# Side-chain replacements in a nanobody directed at a Sphingomonas 2'-5' RNA ligase

The surface that the nanobody covered on the Sphingomonas 2'-5' RNA ligase was mostly helical and rich in aromatic side chains, with a strand region at one edge. All structures and binding outcomes described here came from computational prediction rather than experiment.

Target sequence: MPDAPDTRLYLFAMLPEGVGDHLAVSNDIEPALPGLRLVSTARRHITLANLSAIDVPEDYRIQLAHWVMATVPPFAFRVVFDQLVASARNTLLKASQPLVGALEAQNHILDMLRHYGLDLPDKATPTPHVTLGYGHRDAGGVQPIDGISWLVDELVLVRSWHGRTWHEELGRWKLPMRQSAVA

Starting nanobody: QVKLEESGGGSVQAGGSLRLSCAASGHTGFRIAMGWFRQVPGKEREGVARIVIITGKTWYADSVRDRFTISQDNAKNTVYLQMNSLKLEDTAIYYCTLIEGTPNPRRPPNEVWGQGTQVTVSS

Co-folded model of the target and the binder:
Amino acid sequence: MPDAPDTRLYLFAMLPEGVGDHLAVSNDIEPALPGLRLVSTARRHITLANLSAIDVPEDYRIQLAHWVMATVPPFAFRVVFDQLVASARNTLLKASQPLVGALEAQNHILDMLRHYGLDLPDKATPTPHVTLGYGHRDAGGVQPIDGISWLVDELVLVRSWHGRTWHEELGRWKLPMRQSAVA
Amino acid sequence: QVKLEESGGGSVQAGGSLRLSCAASGHTGFRIAMGWFRQVPGKEREGVARIVIITGKTWYADSVRDRFTISQDNAKNTVYLQMNSLKLEDTAIYYCTLIEGTPNPRRPPNEVWGQGTQVTVSS
């Protein structure tokens, strides 16, 4: 069956609610947010994989994601975001240093989905970031902030509808911890 | 209920060939992947080969690569395992497996197993 028009399928890491609230107040970025249409704290996320835009029925893509995440999930990983990046379209939380753990998890997800026959392009795993809001807030630029860090130990599969600001949770998986070489 | 009907097992001399078949019938969902595991009594099951139905992508265990070939006939909901250059260590019970997708997108796929067919390789 063809996919419904204007739907998208993603693997997200949701921000813990306390982290999102602390970010808003701790780095004095509130003055930089007026004029943006803010993403609610409950919807803030890191996109790990975009399972959209290939000619495979949505039901197969959903079930393959369930199968991969149940059998060969990536390990949990830590993120650190220390930049506020404004552009003409949005304001993002980004990292000044490569997020090695997140990149390893994204490569694992891409490799496993491809191994099971879902030939996603490399761009299906975008550079990790958090969208804080949409709209223009100045000429743009990069503003350093105090680093915000947490452990990503859970992924969700969501369906989102373009043109509507809601999404549907389809699956949720706790990520295993990498075992130490000393342990 | 989904059922897997296995056939093609038996005895053969080392160096010989066998072809296993597995037909899926009855269903509430759709076929995602089919394949075989094998088990020597007293040992753990090991994966042998798998095919993803919609893409045709295959996977093989290293121990059988280049000797075994998995293929499908989707009109008959059937997969085949062509086993060539059989060795004594290929002797095992071979189980067909199916990963069946569910109509509810919030539920994981079902894993379905056949009853197994004996393959015996002799010198």
């Amino acid at each position: 069956m063809p996919d419904a028009p204007d739907t998208r399928l993603y693997l997200f890491a949701m921000l813990p609610e306390g982290v999102g609230d602390h970010l808003a107040v701790s780095n004095d970025i509130e003055p930089a947010l007026p004029g943006l249409r803010l993403v609610s704290t409950a919807r803030r996320h890191i996109t790990l994989a975009n399972l959209s835009a290939i000619d495979v029925p949505e039901d197969y893509r959903i079930q393959l994601a369930h199968w991969v995440m149940a059998t060969v999930p990536p390990f949990a990983f830590r993120v650190v975001f220390d930049q506020l990046v404004a552009s003409a379209r949005n304001t993002l939380l980004k990292a000044s240093q490569p997020l090695v753990g997140a990149l390893e998890a994204q490569n694992h997800i891409l490799d496993m989905l491809r191994h099971y026959g879902l030939d996603l392009p490399d761009k299906a795993t975008p550079t990790p970031h958090v969208t804080l809001g949409y709209g223009h807030r100045d000429a743009g630029g990069v503003q350093p902030i105090d680093g915000i860090s947490w452990l990503v130990d859970e992924l969700v599969l969501v369906r989102s509808w373009h043109g509507r600001t809601w999404h549907e949770e389809l699956g949720r998986w706790k990520l295993p911890m990498r075992q130490s070489a000393v342990a | 209920q989904v059922k897997l009907e296995e056939s093609g097992g038996g005895s053969v001399q080392a160096g010989g060939s066998l072809r296993l078949s597995c037909a899926a019938s009855g269903h509430t969902g759709f076929r995602i992947a089919m394949g075989w595991f094998r088990q020597v009594p007293g040992k753990e099951r090991e994966g042998v080969a798998r095919i993803v139905i919609i893409t045709g992508k295959t996977w093989y265990a290293d121990s059988v690569r280049d000797r075994f070939t998995i293929s499908q006939d989707n009109a008959k909901n059937t997969v085949y395992l062509q086993m060539n250059s059989l060795k004594l260590e290929d002797t095992a019970i071979y189980y067909c497996t199916l990963i069946e997708g569910t109509p509810n997108p919030r539920r994981p796929p079902n894993e379905v197993w056949g009853q197994g067919t004996q393959v015996t390789v002799s010198s």

Residues are numbered sequentially along each chain, without an antibody numbering scheme. One target helix presented Tyr60, Gln63, Leu64 and Trp67, another supplied His115 and Tyr116, and the strand edge carried Glu168 to Leu170. The nanobody's CDR1 loop met the first helix, CDR2 reached both, and CDR3 ran from the first to the strand. Every replacement was made in the nanobody, and each mutant was compared with the parent, the best design up to that point.

## Arg107Ser

Arg107, in CDR3, hydrogen-bonded through its backbone to the target's Gln63. With serine in its place, the nanobody was predicted to bind far worse, and no reliable pose emerged. Serine retains the same backbone groups, so the contact did not explain the loss; arginine may have supported the loop's shape.

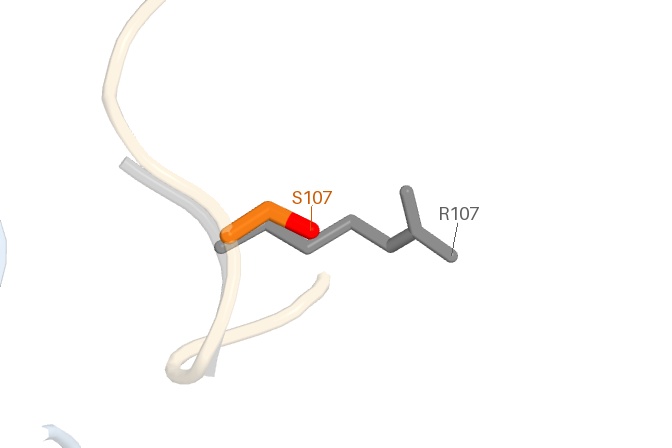
Arg107Ser superposed on the parent, with the old side chain gray and the new one orange; target residues, blue in the close-ups, were too distant to draw. Here and below, any dashes link polar atoms that lie close in one sampled model; only those that persist from model to model count as bonds in the text.

## Arg50Thr + Ile99Val

Arg50 of CDR2 hydrogen-bonded to the target's His115 and lay against Tyr116, while Ile99 of CDR3 rested on the target's Trp67. With both replaced, the modelled complex seemed far more loosely bound and had no dependable arrangement. Either shorter side chain could have fallen short of its partners.

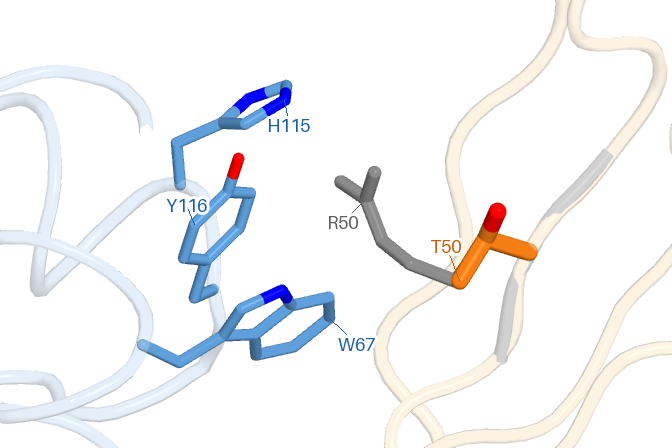
Arg50Thr superposed on the parent, with target Trp67, His115 and Tyr116.

## Phe30Ile + Arg107Lys

Phe30 of CDR1 lay across the target's Asp59, Tyr60 and Gln63, the last also bonded to the backbone of nanobody Arg107. Once isoleucine and lysine were introduced, the nanobody became a much weaker predicted binder and could not be placed with confidence. Lysine preserved the charge, but either the missing ring or the missing guanidinium group might have mattered.

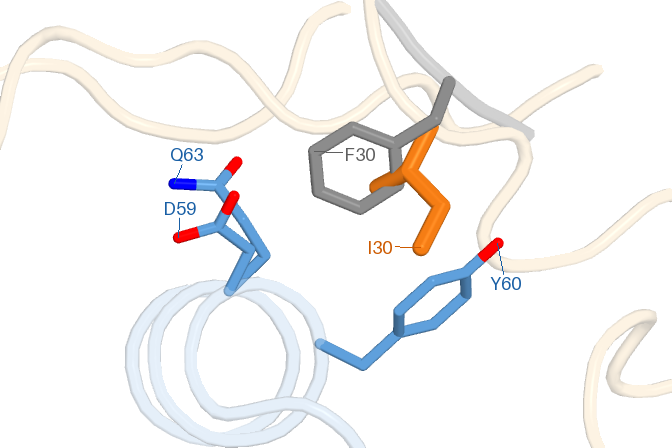
Phe30Ile superposed on the parent, with target Asp59, Tyr60 and Gln63.

## Asn104Leu

Asn104 of CDR3 only grazed the target's Gln63. Leucine was predicted to disfavor complex formation strongly, leaving the pose uncertain. So slight a contact could hardly account for this. Asparagine often stabilizes turns, and may have done so here between two prolines.

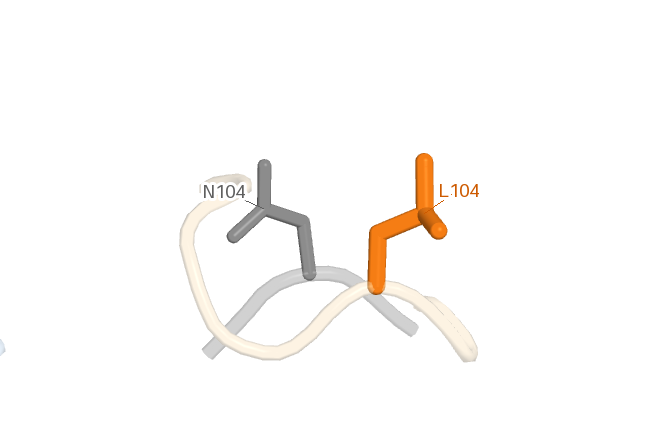
Asn104Leu superposed on the parent, with no target residue near enough to draw.

## Val52Arg

Val52 of CDR2 sat against the target's Tyr116. With arginine there, the nanobody plausibly bound far worse, according to a prediction that gave no trustworthy pose. A bulky, charged group was probably ill suited to this largely nonpolar patch, particularly near the nanobody's own Arg50.

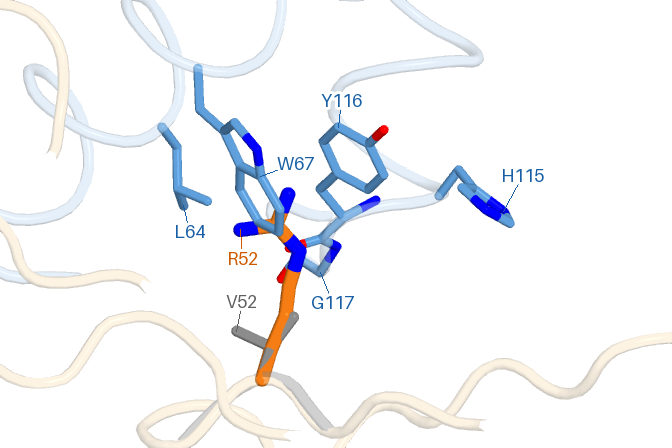
Val52Arg superposed on the parent, with target Leu64, Trp67, His115, Tyr116 and Gly117.

## Phe30Tyr + Ala33Ser

In CDR1, Phe30 covered the target's Asp59, Tyr60 and Gln63, whereas Ala33 had no consistent partner. With a hydroxyl added to each, the computed complex seemed much looser, its geometry unresolved. Retaining an aromatic ring was not enough, although either hydroxyl might have been the burden.

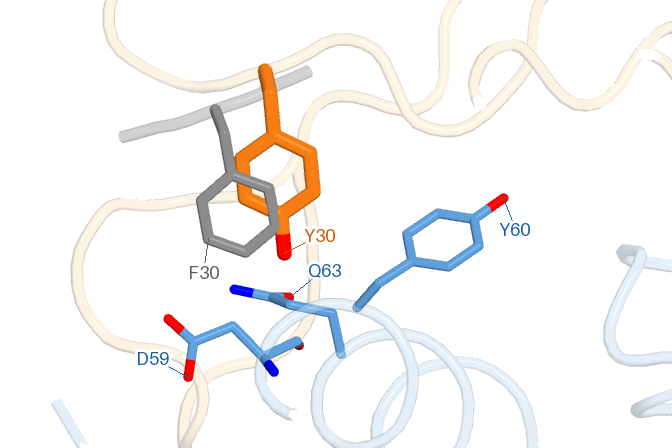
Phe30Tyr, with target Asp59, Tyr60 and Gln63.

## Pro108Ile + Pro109Tyr

In CDR3, Pro108 brushed the target's Gln63 and His66, and Pro109 leaned on Trp67. Once both were replaced, the nanobody became a far weaker binder in the prediction, with no settled position. Consecutive prolines restrict a backbone, so the loop may have lost its shape, though the added bulk could also have interfered.

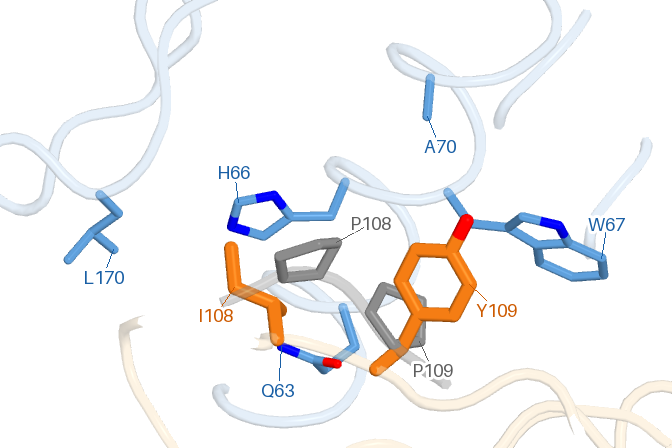
Pro108Ile + Pro109Tyr superposed on the parent, with target Gln63, His66, Trp67, Ala70 and Leu170.

## Ile54Trp + Gly101His

Ile54 of CDR2 contacted the target's Pro57 and Tyr60, and Gly101 of CDR3 lightly touched Gln63. The pair was expected to disfavor complex formation heavily, and no convincing pose was found. Both replacements added large rings, either of which could have crowded the helix.

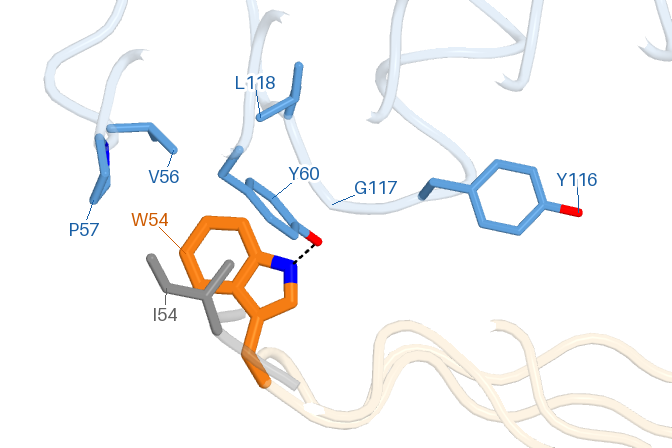
Ile54Trp, with target Val56, Pro57, Tyr60, Tyr116, Gly117 and Leu118.

## Glu100Leu + Pro109Gly

Glu100 of CDR3 made no steady contact, while Pro109 rested on the target's Trp67. With leucine and glycine in place, predicted binding was far worse and the placement unreliable. Glycine would remove both rigidity and packing surface, but an internal role for Glu100 could not be excluded.

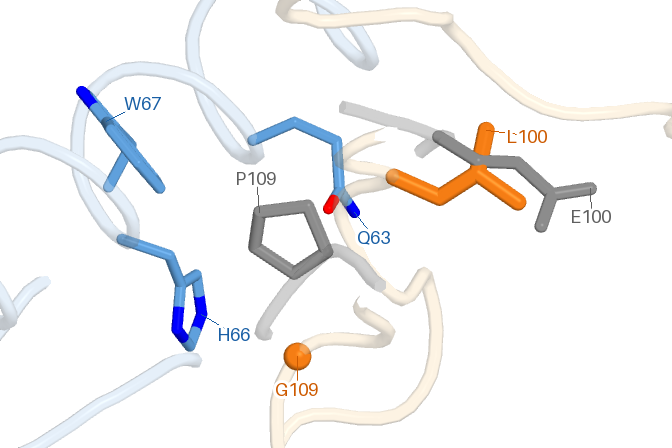
Glu100Leu + Pro109Gly, with target Gln63, His66 and Trp67.

## Ile32Leu

Ile32 of CDR1 packed against the target's Gln63 and Leu64. With leucine, the modelled complex seemed more tightly bound, and this mutant became the parent. Leu32 kept those partners and also reached the target's Tyr60, although the backbone hydrogen bond from nanobody Arg31 to Tyr60 disappeared. Branching farther from the backbone probably let leucine fit the helix better.

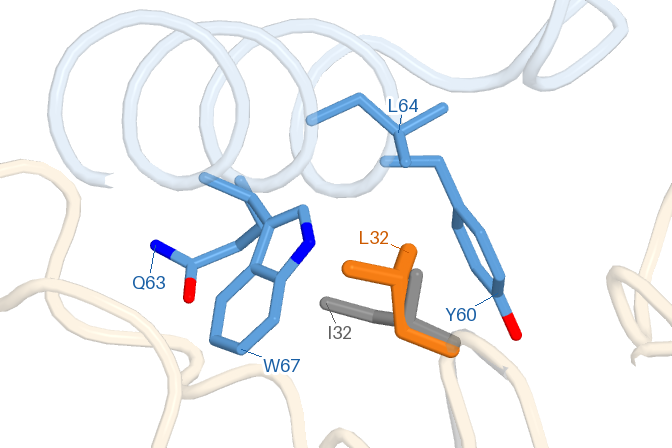
Ile32Leu, with target Tyr60, Gln63, Leu64 and Trp67.

## Phe30Leu + Thr102Ile

Phe30 spanned the target's Asp59, Tyr60 and Gln63, and Thr102 of CDR3 made a backbone hydrogen bond to Gln63. Once leucine and isoleucine were introduced, the nanobody became a much weaker predicted binder without a credible pose. Leucine may have been a poor substitute for a flat ring, or the loop may have needed threonine's hydroxyl.

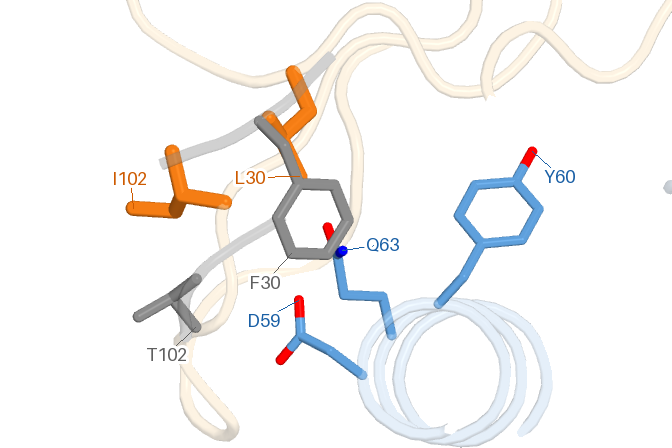
Phe30Leu + Thr102Ile, with target Asp59, Tyr60 and Gln63.

## Leu32Phe + Arg50Gly

Leu32 nestled against the target's Tyr60, Gln63 and Leu64, while Arg50 engaged His115 and Tyr116. Together, the replacements were computed to disfavor complex formation severely, and the pose was indeterminate. Phenylalanine might have overfilled its site, while glycine left no side chain to meet His115; the effects could not be separated.

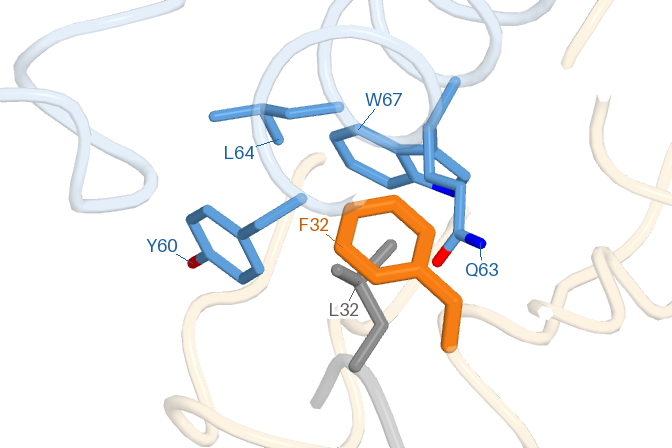
Leu32Phe, with target Tyr60, Gln63, Leu64 and Trp67.

## Arg107Ser in the Leu32 parent

In this parent too, the backbone of Arg107 bonded to the target's Gln63. With serine in place, the nanobody was predicted to bind worse, though the drop was smaller than before. Ser107 kept the hydrogen bond, but nanobody Glu111 lost its packing against the target's Trp67. This suggested that arginine acted indirectly, by organizing CDR3.

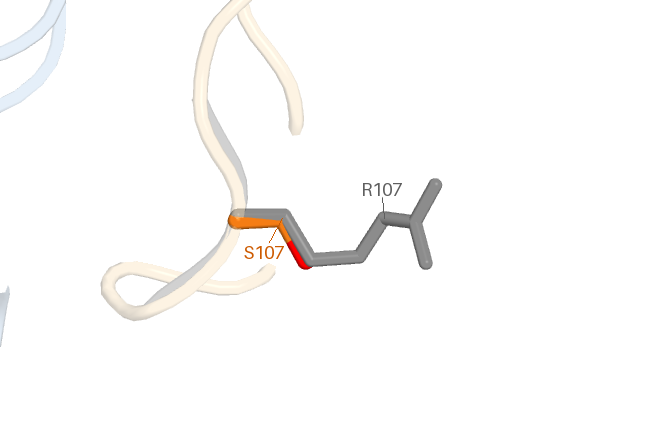
Arg107Ser, with no target residue within drawing distance.

## Val52Met + Pro103Asp

Val52 touched the target's Tyr116, and Pro103 of CDR3 had no regular partner. With methionine and aspartate, the predicted complex seemed more tightly bound, and both were carried into the new parent. Met52 bridged the target's Tyr60 and Tyr116, nanobody Thr55 gained contact with Tyr60, and Asp103 merely skimmed the target's Asp59. A flexible, uncharged chain plausibly suited the tyrosines where arginine had not, but neither replacement was tested alone.

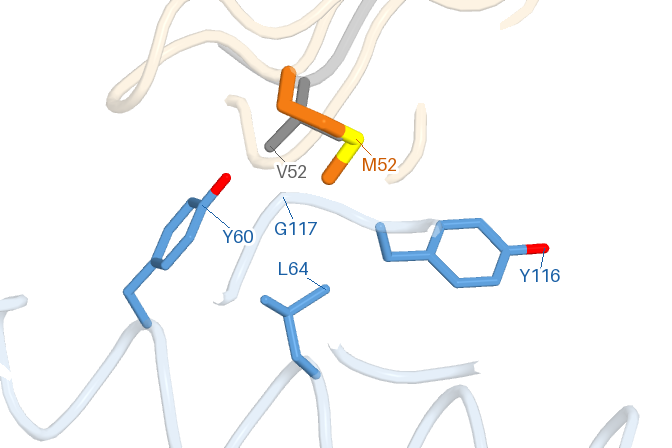
Val52Met, with target Tyr60, Leu64, Tyr116 and Gly117.

## Arg50Tyr + Pro109Thr

Arg50 hydrogen-bonded to the backbone and side chain of the target's His115 and packed against Tyr116; Pro109 lay on Trp67. Once tyrosine and threonine were introduced, the nanobody became a far weaker predicted binder. Yet Tyr50 kept arginine's contacts and added packing on His115, while Thr109 retained Trp67 and hydrogen-bonded to the target's Gln63. Nanobody Thr55 did lose the target's Tyr60, but the contacts poorly explained so large a decline. Lost charge or loop rigidity may have contributed.

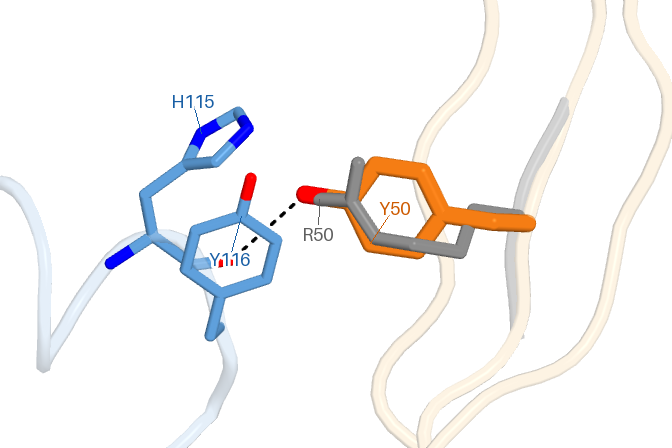
Arg50Tyr, with target His115 and Tyr116.

## Thr55Lys + Asp103Glu

Thr55 of CDR2 rested on the target's Tyr60, and Asp103 grazed its Asp59. The replacements left predicted complex formation essentially unaffected, and the parent was retained. Nanobody Lys55 traded Tyr60 for a salt bridge to the target's Asp55 and a hydrogen bond to that residue's backbone, while Glu103 remained marginal. The new polar contacts may simply have offset the lost packing.

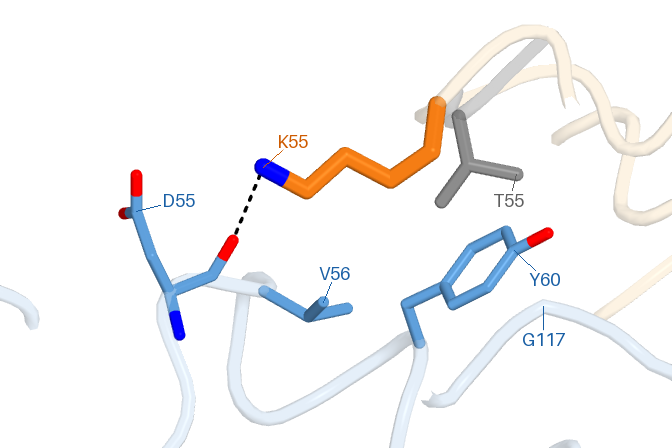
Thr55Lys, with target Asp55, Val56, Tyr60 and Gly117.

## Phe30Ser

Phe30 still covered the target's Asp59, Tyr60 and Gln63. With serine alone substituted, the nanobody was expected to bind far worse. Ser30 made no lasting contact, and nanobody Leu32, Thr55 and Arg107 lost their respective contacts with the target's Leu64, Tyr60 and Gln63. The ring therefore appeared to seat all three loops against the helix.

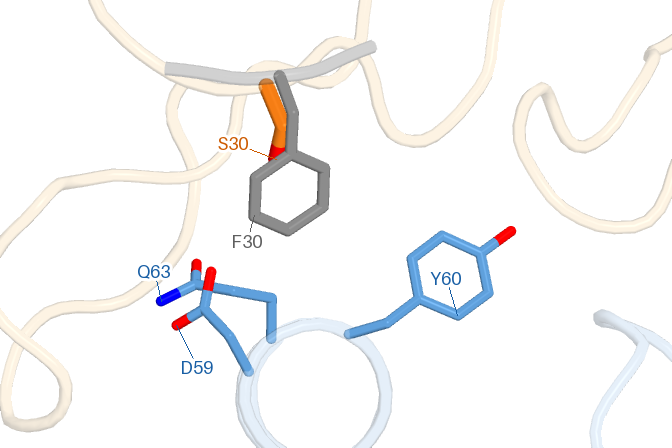
Phe30Ser, with target Asp59, Tyr60 and Gln63.

## Leu32Ile + Ile54Leu

Leu32 touched the target's Tyr60, Gln63 and Leu64, and Ile54 also met Tyr60. With the isomers exchanged, the modelled complex seemed about as tightly bound, and the parent was kept. Ile32 no longer reached Tyr60, although Leu54 did; nanobody Thr55 and Lys57 lost the target's Tyr60 and Gly117, respectively. These losses did not explain the unchanged outcome. Met52, already against Tyr60, may have made leucine at position 32 less important, or Leu54 may have compensated.

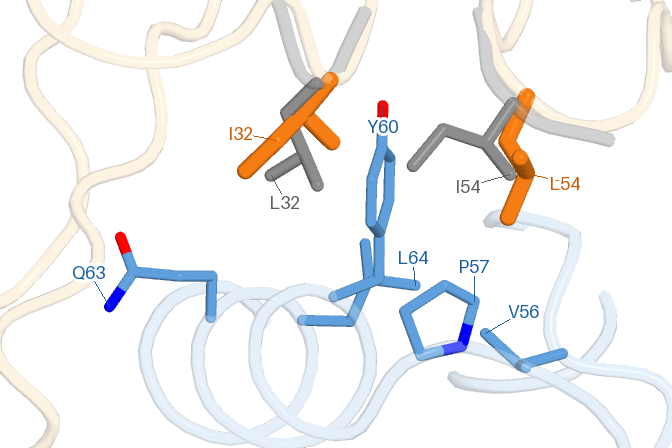
Leu32Ile + Ile54Leu, with target Val56, Pro57, Tyr60, Gln63 and Leu64.

## The final design and the demands of the target

The best design carried Ile32Leu + Val52Met + Pro103Asp. It was predicted to bind far better than the starting nanobody, with a confidently modelled interface.

Final nanobody: QVKLEESGGGSVQAGGSLRLSCAASGHTGFRLAMGWFRQVPGKEREGVARIMIITGKTWYADSVRDRFTISQDNAKNTVYLQMNSLKLEDTAIYYCTLIEGTDNPRRPPNEVWGQGTQVTVSS

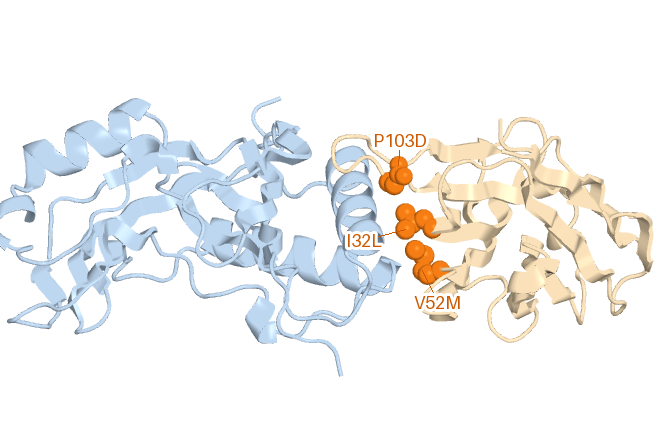
The whole final complex, with the target pale blue, the nanobody pale orange and the side chains differing from the start as orange spheres.

The predictions favored close, largely nonpolar packing around the target's Tyr60, which was contacted by nanobody Phe30, Leu32, Met52, Ile54 and Thr55. Phenylalanine at position 30 had the clearest support, since every mutant lacking it fared far worse, although only serine was tested alone. Positions 32 and 54 suited medium aliphatic side chains, and position 52 an uncharged one able to reach both Tyr60 and Tyr116. Arg50 supplied hydrogen bonds to the target's His115, and no mutant replacing it held up, though each carried a second change.

In CDR3, the predictions favored keeping Asn104, Arg107 and, less certainly, Pro109, probably for the loop's shape. That loop presented backbone groups to the target's Gln63 and His66, and laid Ile99, Pro109 and Glu111 on Trp67. Nanobody Pro105 and Arg106 covered the target's Leu170, with Arg106 forming a salt bridge to Glu168, but neither was varied.

The models argued against arginine at position 52 and, from paired replacements only, against large rings at positions 32, 54 and 101. Positions 55 and 103 appeared more tolerant. Additional hydrogen bonds or a salt bridge did not ensure better predicted binding; the gains accompanied modest changes that extended packing on Tyr60.